Scientist: A glutamate sits on a helix of our target, a bacterial DUF493 domain-containing protein, between a hydrophobic patch and some polar loops. How does the nanobody meet that surface?

The target sequence is: MYQNKRTKDFYSRFLENLKFSQSWPGPYMFKFILKGNDIQTNRLKLLFLDMNPVFSIKKSSNNRFLSLSIKVTMNSPEEVITIYKQVSKFKGVITL

The starting nanobody is: QLQLVESGGGLVQPGGSLRLSCEASGFIFSISRMYWYRQAPGKQRELVAFILALGATNYADSVKGRFTISRDNAKNTVYLQMNSLRPEDTAIYYCAKQLRTITGYTLYWGKGTPVTVSS

Backbone model:
Amino acid sequence: MYQNKRTKDFYSRFLENLKFSQSWPGPYMFKFILKGNDIQTNRLKLLFLDMNPVFSIKKSSNNRFLSLSIKVTMNSPEEVITIYKQVSKFKGVITL
Amino acid sequence: QLQLVESGGGLVQPGGSLRLSCEASGFIFSISRMYWYRQAPGKQRELVAFILALGATNYADSVKGRFTISRDNAKNTVYLQMNSLRPEDTAIYYCAKQLRTITGYTLYWGKGTPVTVSS
């Protein structure tokens, strides 16, 4: 899958917004929506295991999808962006 | 008990290549993100690259396209392949690992491996 200029521009703007919005290191919450996929849930959790994460899982009212929230202290906005880039390759995961 | 041991530094001509290694012990390497920093004489230590547990990478703009960070979880080792070296790459290169503290985070540093790029 080829990454185009529009995708690079999006992450560059996102990085600038993260730098402006808070100090680093600092608290950050990732929110992901998954369709009942244990493999992708475990892959998401793996990315954070070395960071003392706090996970929270909620199921939709019809049990068709999961909301996974991950509270962590992030070292830098670059690390946040790199995580989003990694997760963008996961099938069935929607970033909030 | 935690250890980071860098190797592979040395003297190299401009345009040359070096591969740095950092052997890690005392923690679960396969779930850890790993960092390379460098410090040139008289300057602050700066981030060069990092690699996440699942292999996603990030690079400082000054080294993008020339340096490649990689990891081998079976050997508990992170690498920095440095190509097209320039005199401004001269620095002590440090491997680092994040330590979580009550007050936030800190980095545990290896001893460093010196790299000199000179004619």

Colleague: That glutamate, Glu79, touches the binder's Arg33, Tyr35 and Phe50, numbering sequentially along each chain. The binder's CDR2 loop covers the patch around target Leu46, Leu47 and Ile83. All structures and outcomes here come from computational prediction, not measurement.

Scientist: What happens with Leu52→Phe in the binder? The leucine rests on target Thr82 and Ile83.

Colleague: That edit is predicted to be very harmful. Phenylalanine keeps both contacts and reaches target Glu79, so lost contacts don't explain it. The ring may be too bulky.

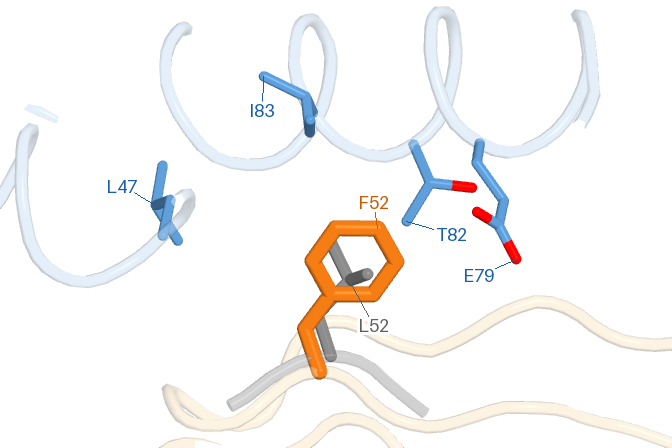
Leu52→Phe is shown with the old side chain gray, the new one orange, and target Leu47, Glu79, Thr82 and Ile83 blue. Only one of the repeated predictions is pictured each time, with dashes for its possible hydrogen bonds; the description keeps to bonds found in a majority of the models.

Scientist: In CDR3, Gln98 hydrogen-bonds to target Asn75. What about Gln98→Ser?

Colleague: It is predicted to be helpful, and Ser98 is carried forward. Serine bonds to the same partner, perhaps with less flexibility to give up.

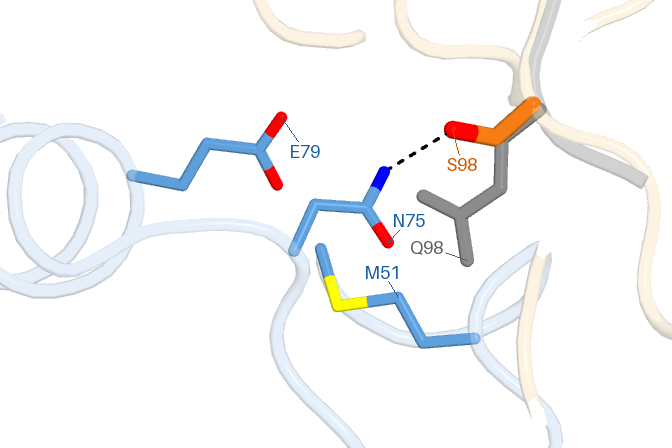
Gln98→Ser is shown near target Met51, Asn75 and Glu79.

Scientist: Tyr35 in CDR1 lies against target Glu79 and hydrogen-bonds to it and Asn75. How does Tyr35→Ser fare?

Colleague: The prediction is that it's harmful. Serine seems too short to keep any lasting contact. Binder Lys97 gains a salt bridge to target Asp50, but Arg33 stops packing there.

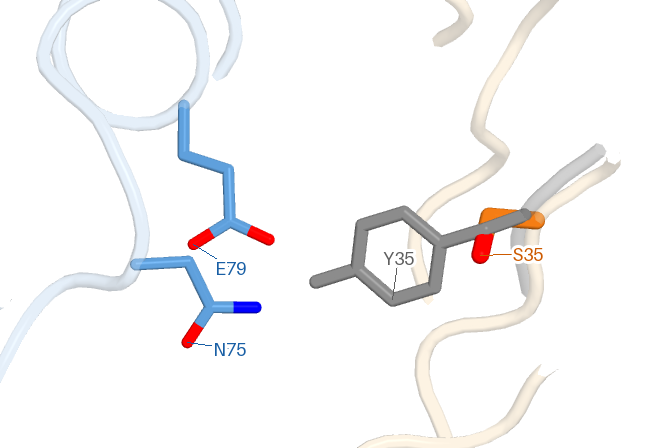
Tyr35→Ser is shown with target Asn75 and Glu79.

Scientist: And Ser32→Arg, where the serine only grazes target Asp50?

Colleague: This is also predicted to be harmful. Arginine packs against Asp50 without forming a salt bridge, while binder Arg33 loses its packing there and Ile31 moves from target Leu49 to Leu46. The longer side chain may crowd its neighbours, despite new hydrogen bonds elsewhere.

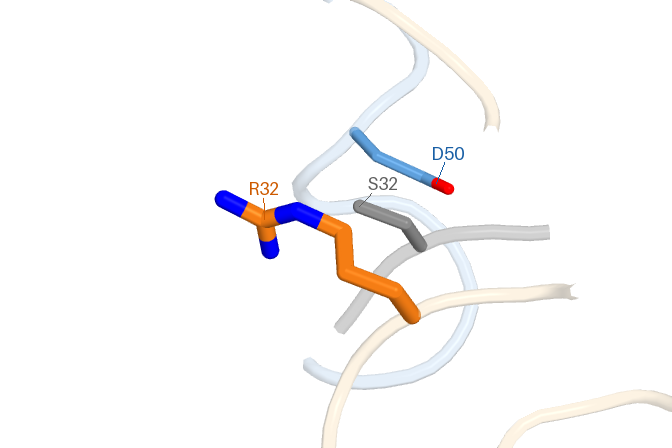
Ser32→Arg is shown beside target Asp50.

Scientist: Ala56 in CDR2 touches target Gln86 and bonds to it through the backbone. What does Ala56→Arg do?

Colleague: It is predicted to be severely harmful. The binder can't be placed reliably, so there are no new contacts to interpret. Possibly this turn has no room for arginine.

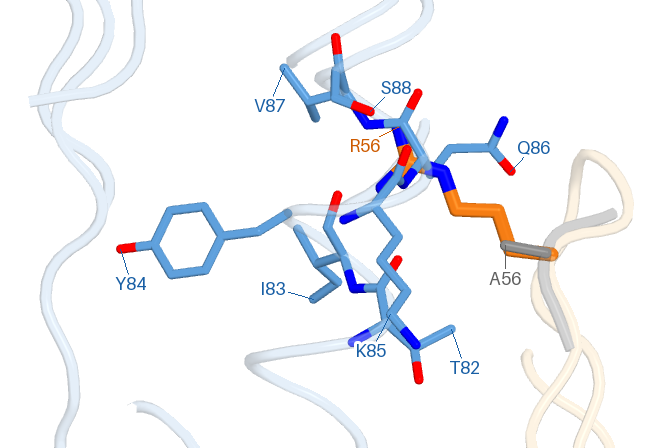
Ala56→Arg is laid onto the earlier design's pose, beside target Thr82 through Ser88.

Scientist: Suppose Tyr35, with its bonds to target Asn75 and Glu79, takes the edit Tyr35→Arg?

Colleague: That is predicted to be harmful. Arginine forms a salt bridge with Glu79, but the packing and the Asn75 bond disappear. As with serine, losing the ring is the likely cost.

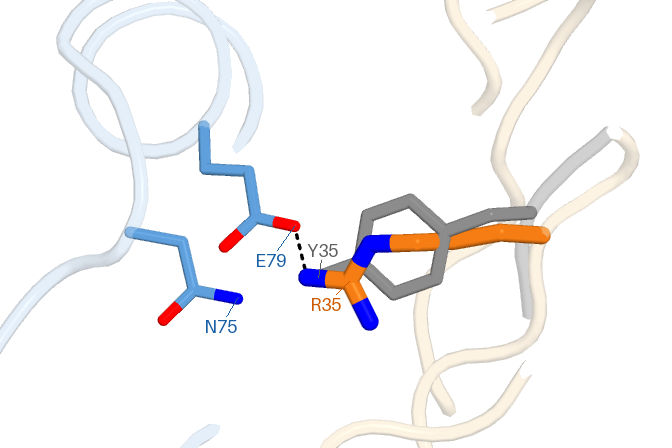
Tyr35→Arg is shown with target Asn75 and Glu79.

Scientist: Binder Phe50 lies across the target helix at Glu78, Glu79 and Thr82. What about Phe50→His?

Colleague: It's predicted to be strongly harmful. Histidine keeps those partners and adds a hydrogen bond to Thr82, so its contacts don't explain the drop. The spot may prefer a less polar ring.

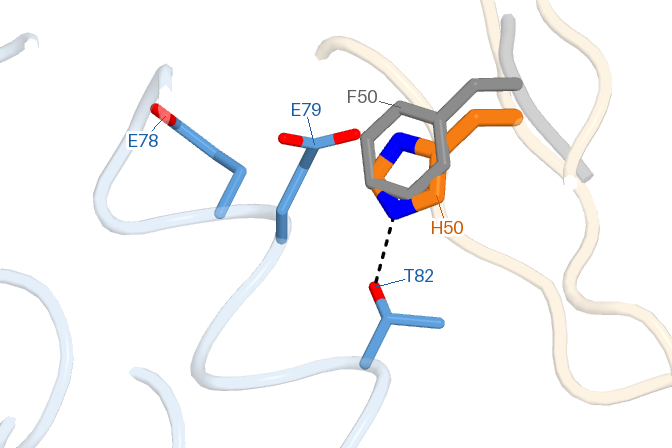
Phe50→His is shown against target Glu78, Glu79 and Thr82.

Scientist: The next trial combines Ala56→Gly, Tyr105→Ile and Leu107→Tyr. Ala56 touches target Gln86. Tyr105 contacts target Met51, Thr73 and Asn75, bonding to Met51's backbone, and Leu107 has no regular partner.

Colleague: Together they are predicted to be helpful, and all three join Ser98 in the best design so far. Gly56 keeps the backbone bond to Gln86, Ile105 sits against target Pro25, Thr73 and Asn75, and Tyr107 hydrogen-bonds to Asn75. CDR3 may fit better, but no single edit can take the credit.

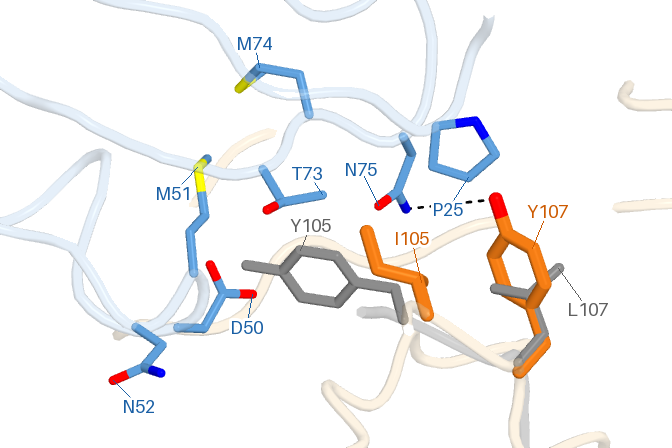
Tyr105→Ile and Leu107→Tyr are shown near target Pro25, Met51, Thr73 and Asn75.

Scientist: What of Leu52→Phe, Leu54→Asn and Ile105→Tyr? The leucines cover target Leu46, Leu47, Thr82 and Ile83, Leu54's backbone bonds to Gln86, and Ile105 sits as you describe.

Colleague: The set is predicted to be very harmful. Phe52 trades target Leu47 for Met51 and Glu79. Asn54 bonds to Gln86 but leaves Leu46, and Tyr105 bonds to Thr73's backbone but leaves Pro25. Phe52 is suspect from its solo trial, and thinner hydrophobic cover may add to the cost.

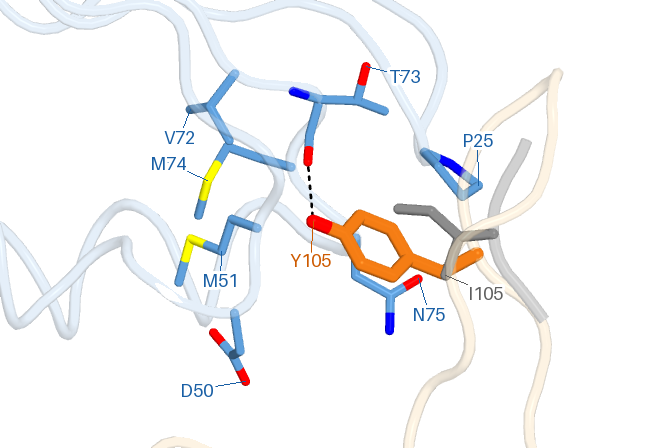
Ile105→Tyr is shown near target Pro25, Thr73, Met74 and Asn75.

Scientist: At this stage Ser98 just brushes target Asn75, and Arg100 leans on target Asn52. How do Ser98→Asn and Arg100→Ser compare?

Colleague: They're predicted to be harmless, with no real gain, so neither is kept. Asn98 still only brushes Asn75, while Ser100 touches target Met51 and makes a backbone bond to Asn52. Neither old side chain seems essential in this design.

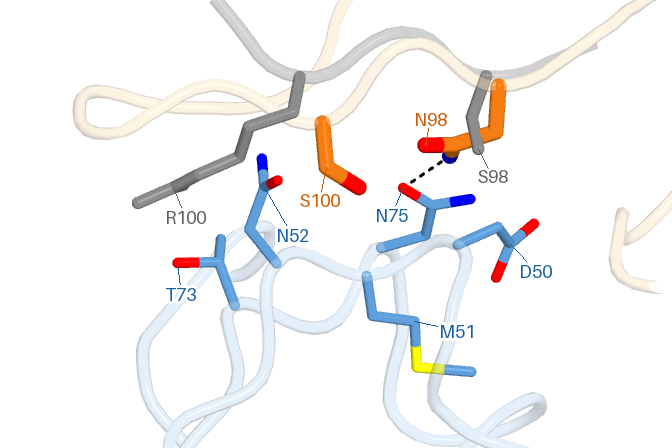
Arg100→Ser and Ser98→Asn are shown near target Met51, Asn52 and Asn75.

Scientist: And Ile31→Thr, Gly56→Ala and Thr103→Ser? Ile31 touches target Leu49, Gly56 bonds to target Gln86, and Thr103 has no lasting contact.

Colleague: This trial is predicted to be neutral, and the best design so far stands. Thr31 still meets Leu49, Ala56 keeps the bond and adds packing, and Ser103 stays free. Such modest edits probably preserve the fit.

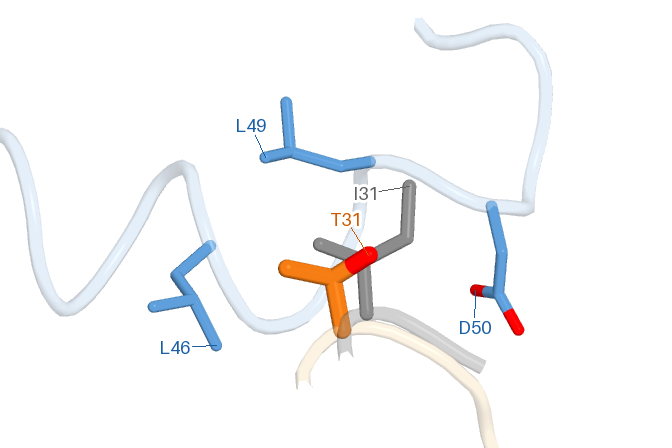
Ile31→Thr is shown with target Leu46, Leu49 and Asp50.

Scientist: Next come Arg33→Met and Ile102→Ser. Arg33 forms salt bridges with target Asp50 and Glu79, makes a backbone bond to Asp50, and lies against Asp50 and Met51. Ile102 has no consistent partner.

Colleague: The pair is predicted to be helpful, and both are carried forward. Met33 nestles against Met51 and Glu79, while Ser102 skims target Asn52 and Thr73. Binder Ile31 and Ser32 now engage Asp50, though Tyr35 loses its bond to target Asn75. Nonpolar packing may suit position 33 better than a charge that must shed water, but the two edits aren't separated.

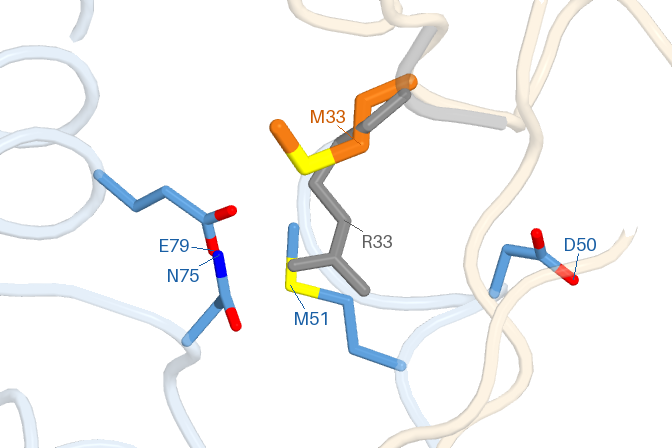
Arg33→Met is shown among target Asp50, Met51, Asn75 and Glu79.

Scientist: Arg100 now forms a salt bridge with target Glu79, touches Met51 and bonds to Thr73's backbone. Ser98 grazes target Asp50. What follows from Ser98→Ala and Arg100→Ala?

Colleague: A very harmful effect is predicted. The binder shifts, putting Ala100 against target Asn42 and Arg43, and Ala98 faintly against Leu46. Arg100 may have become an anchor, although Ser98 changes too.

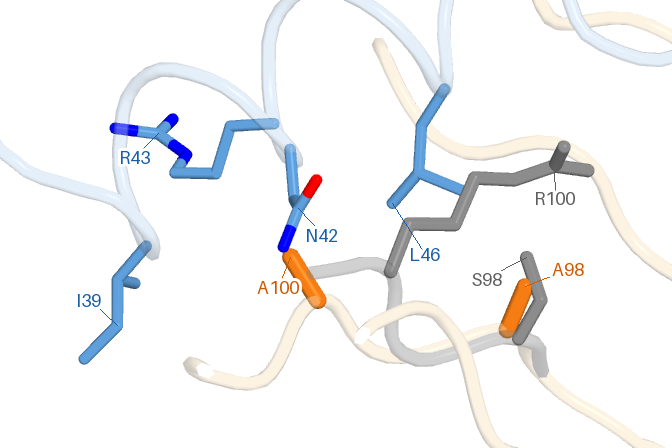
Arg100→Ala and Ser98→Ala are shown near target Asn42, Arg43 and Leu46, with the old binder laid onto the new pose.

Scientist: Consider Leu54→Tyr with Thr57→Asn. Leu54 contacts target Leu46, Leu47, Gln86 and Phe90, while Thr57 hardly reaches target Thr82.

Colleague: These are predicted to be highly harmful. Tyr54 keeps both leucines and makes a backbone bond to Gln86, but no longer packs against Gln86 or Phe90. Asn57 remains marginal. A poorly fitting ring is plausible, though it isn't tested alone.

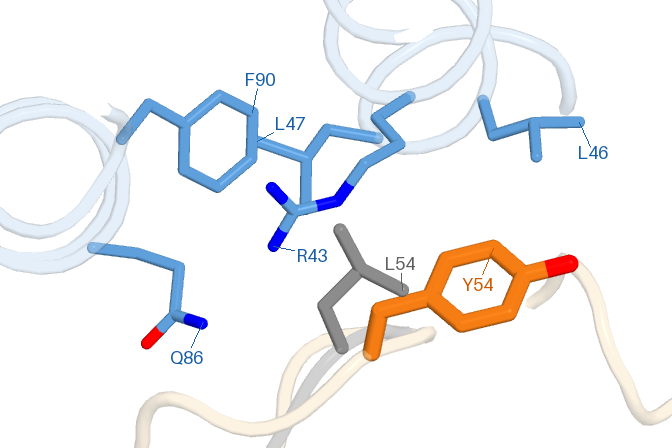
Leu54→Tyr is shown with target Leu46, Leu47, Gln86 and Phe90.

Scientist: What about Met33→Ala and Arg100→Ser? Both old residues contact target Met51 and Glu79, and Arg100 also bonds to Thr73.

Colleague: That combination is predicted to be very harmful. Ala33 scarcely reaches Glu79, and Ser100 keeps only Met51. Ser100 is tolerated in the earlier trial with Arg33 present, so the trouble may be that neither position now holds Glu79.

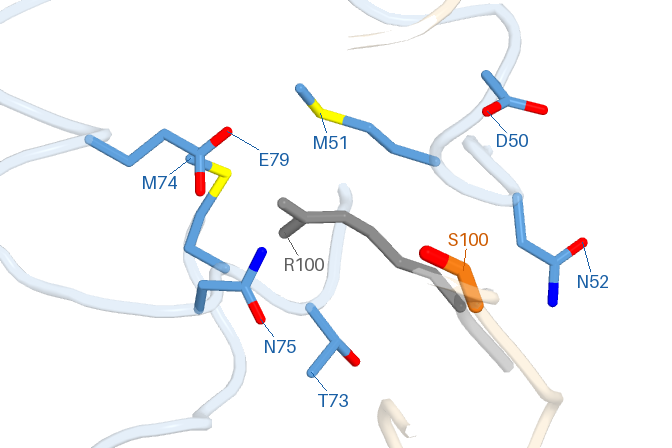
Arg100→Ser is shown near target Met51, Thr73 and Glu79.

Scientist: From those same contacts, what do Met33→Arg, Arg100→Ser and Ile105→Leu do? Ile105 rests on target Pro25, Thr73, Met74 and Asn75.

Colleague: They are predicted to be harmful. Arg33 regains its salt bridges to target Asp50 and Glu79, Ser100 touches only Met51, and Leu105 keeps isoleucine's partners. Binder Ile31 and Ser32 let go of Asp50. Arg33 may only partly replace what Met33 and Arg100 supply together.

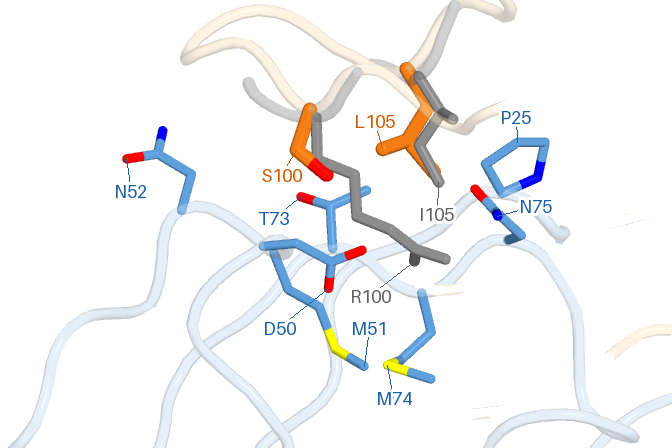
Ile105→Leu and Arg100→Ser are shown near target Pro25, Met51, Thr73 and Asn75.

Scientist: Which variant ranks highest overall?

Colleague: The one carrying Arg33→Met, Ala56→Gly, Gln98→Ser, Ile102→Ser, Tyr105→Ile and Leu107→Tyr. It is predicted to be far better than the start, with a confidently modelled interface.

Its sequence is: QLQLVESGGGLVQPGGSLRLSCEASGFIFSISMMYWYRQAPGKQRELVAFILALGGTNYADSVKGRFTISRDNAKNTVYLQMNSLRPEDTAIYYCAKSLRTSTGITYYWGKGTPVTVSS

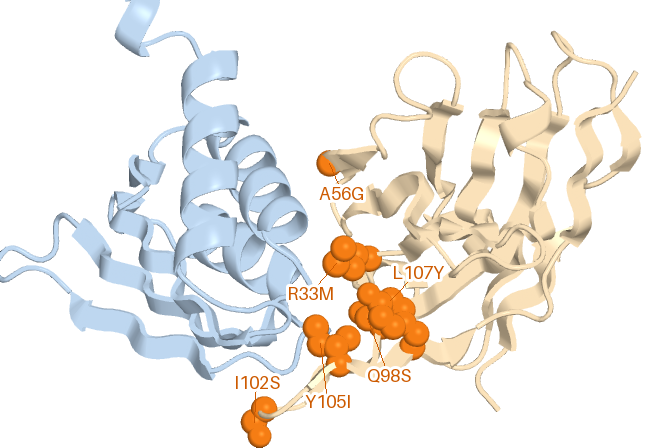
The whole complex is shown with the target pale blue, the binder pale orange, and side chains that differ from the start as orange spheres.

Scientist: So what does this target want from a binder?

Colleague: Over the target's helices, the predictions favor hydrophobic side chains of the appropriate size, namely binder Phe50, Leu52 and Leu54, with glycine or alanine at 56 offering its backbone to target Gln86. Around target Glu79, they favor Tyr35 for packing and a hydrogen bond, plus Met33 partnered with the charged Arg100. Along the target's loops, they favor a small Ser32 beside Asp50 and serine over glutamine at 98. Ile105 and Tyr107 near target Asn75 are supported as part of a set.

They disfavor phenylalanine at binder position 52, histidine at 50, arginine at 32 or 56, and serine or arginine at 35. Combined edits also warn against asparagine or tyrosine at 54, and against leaving target Glu79 without an arginine partner at either 33 or 100.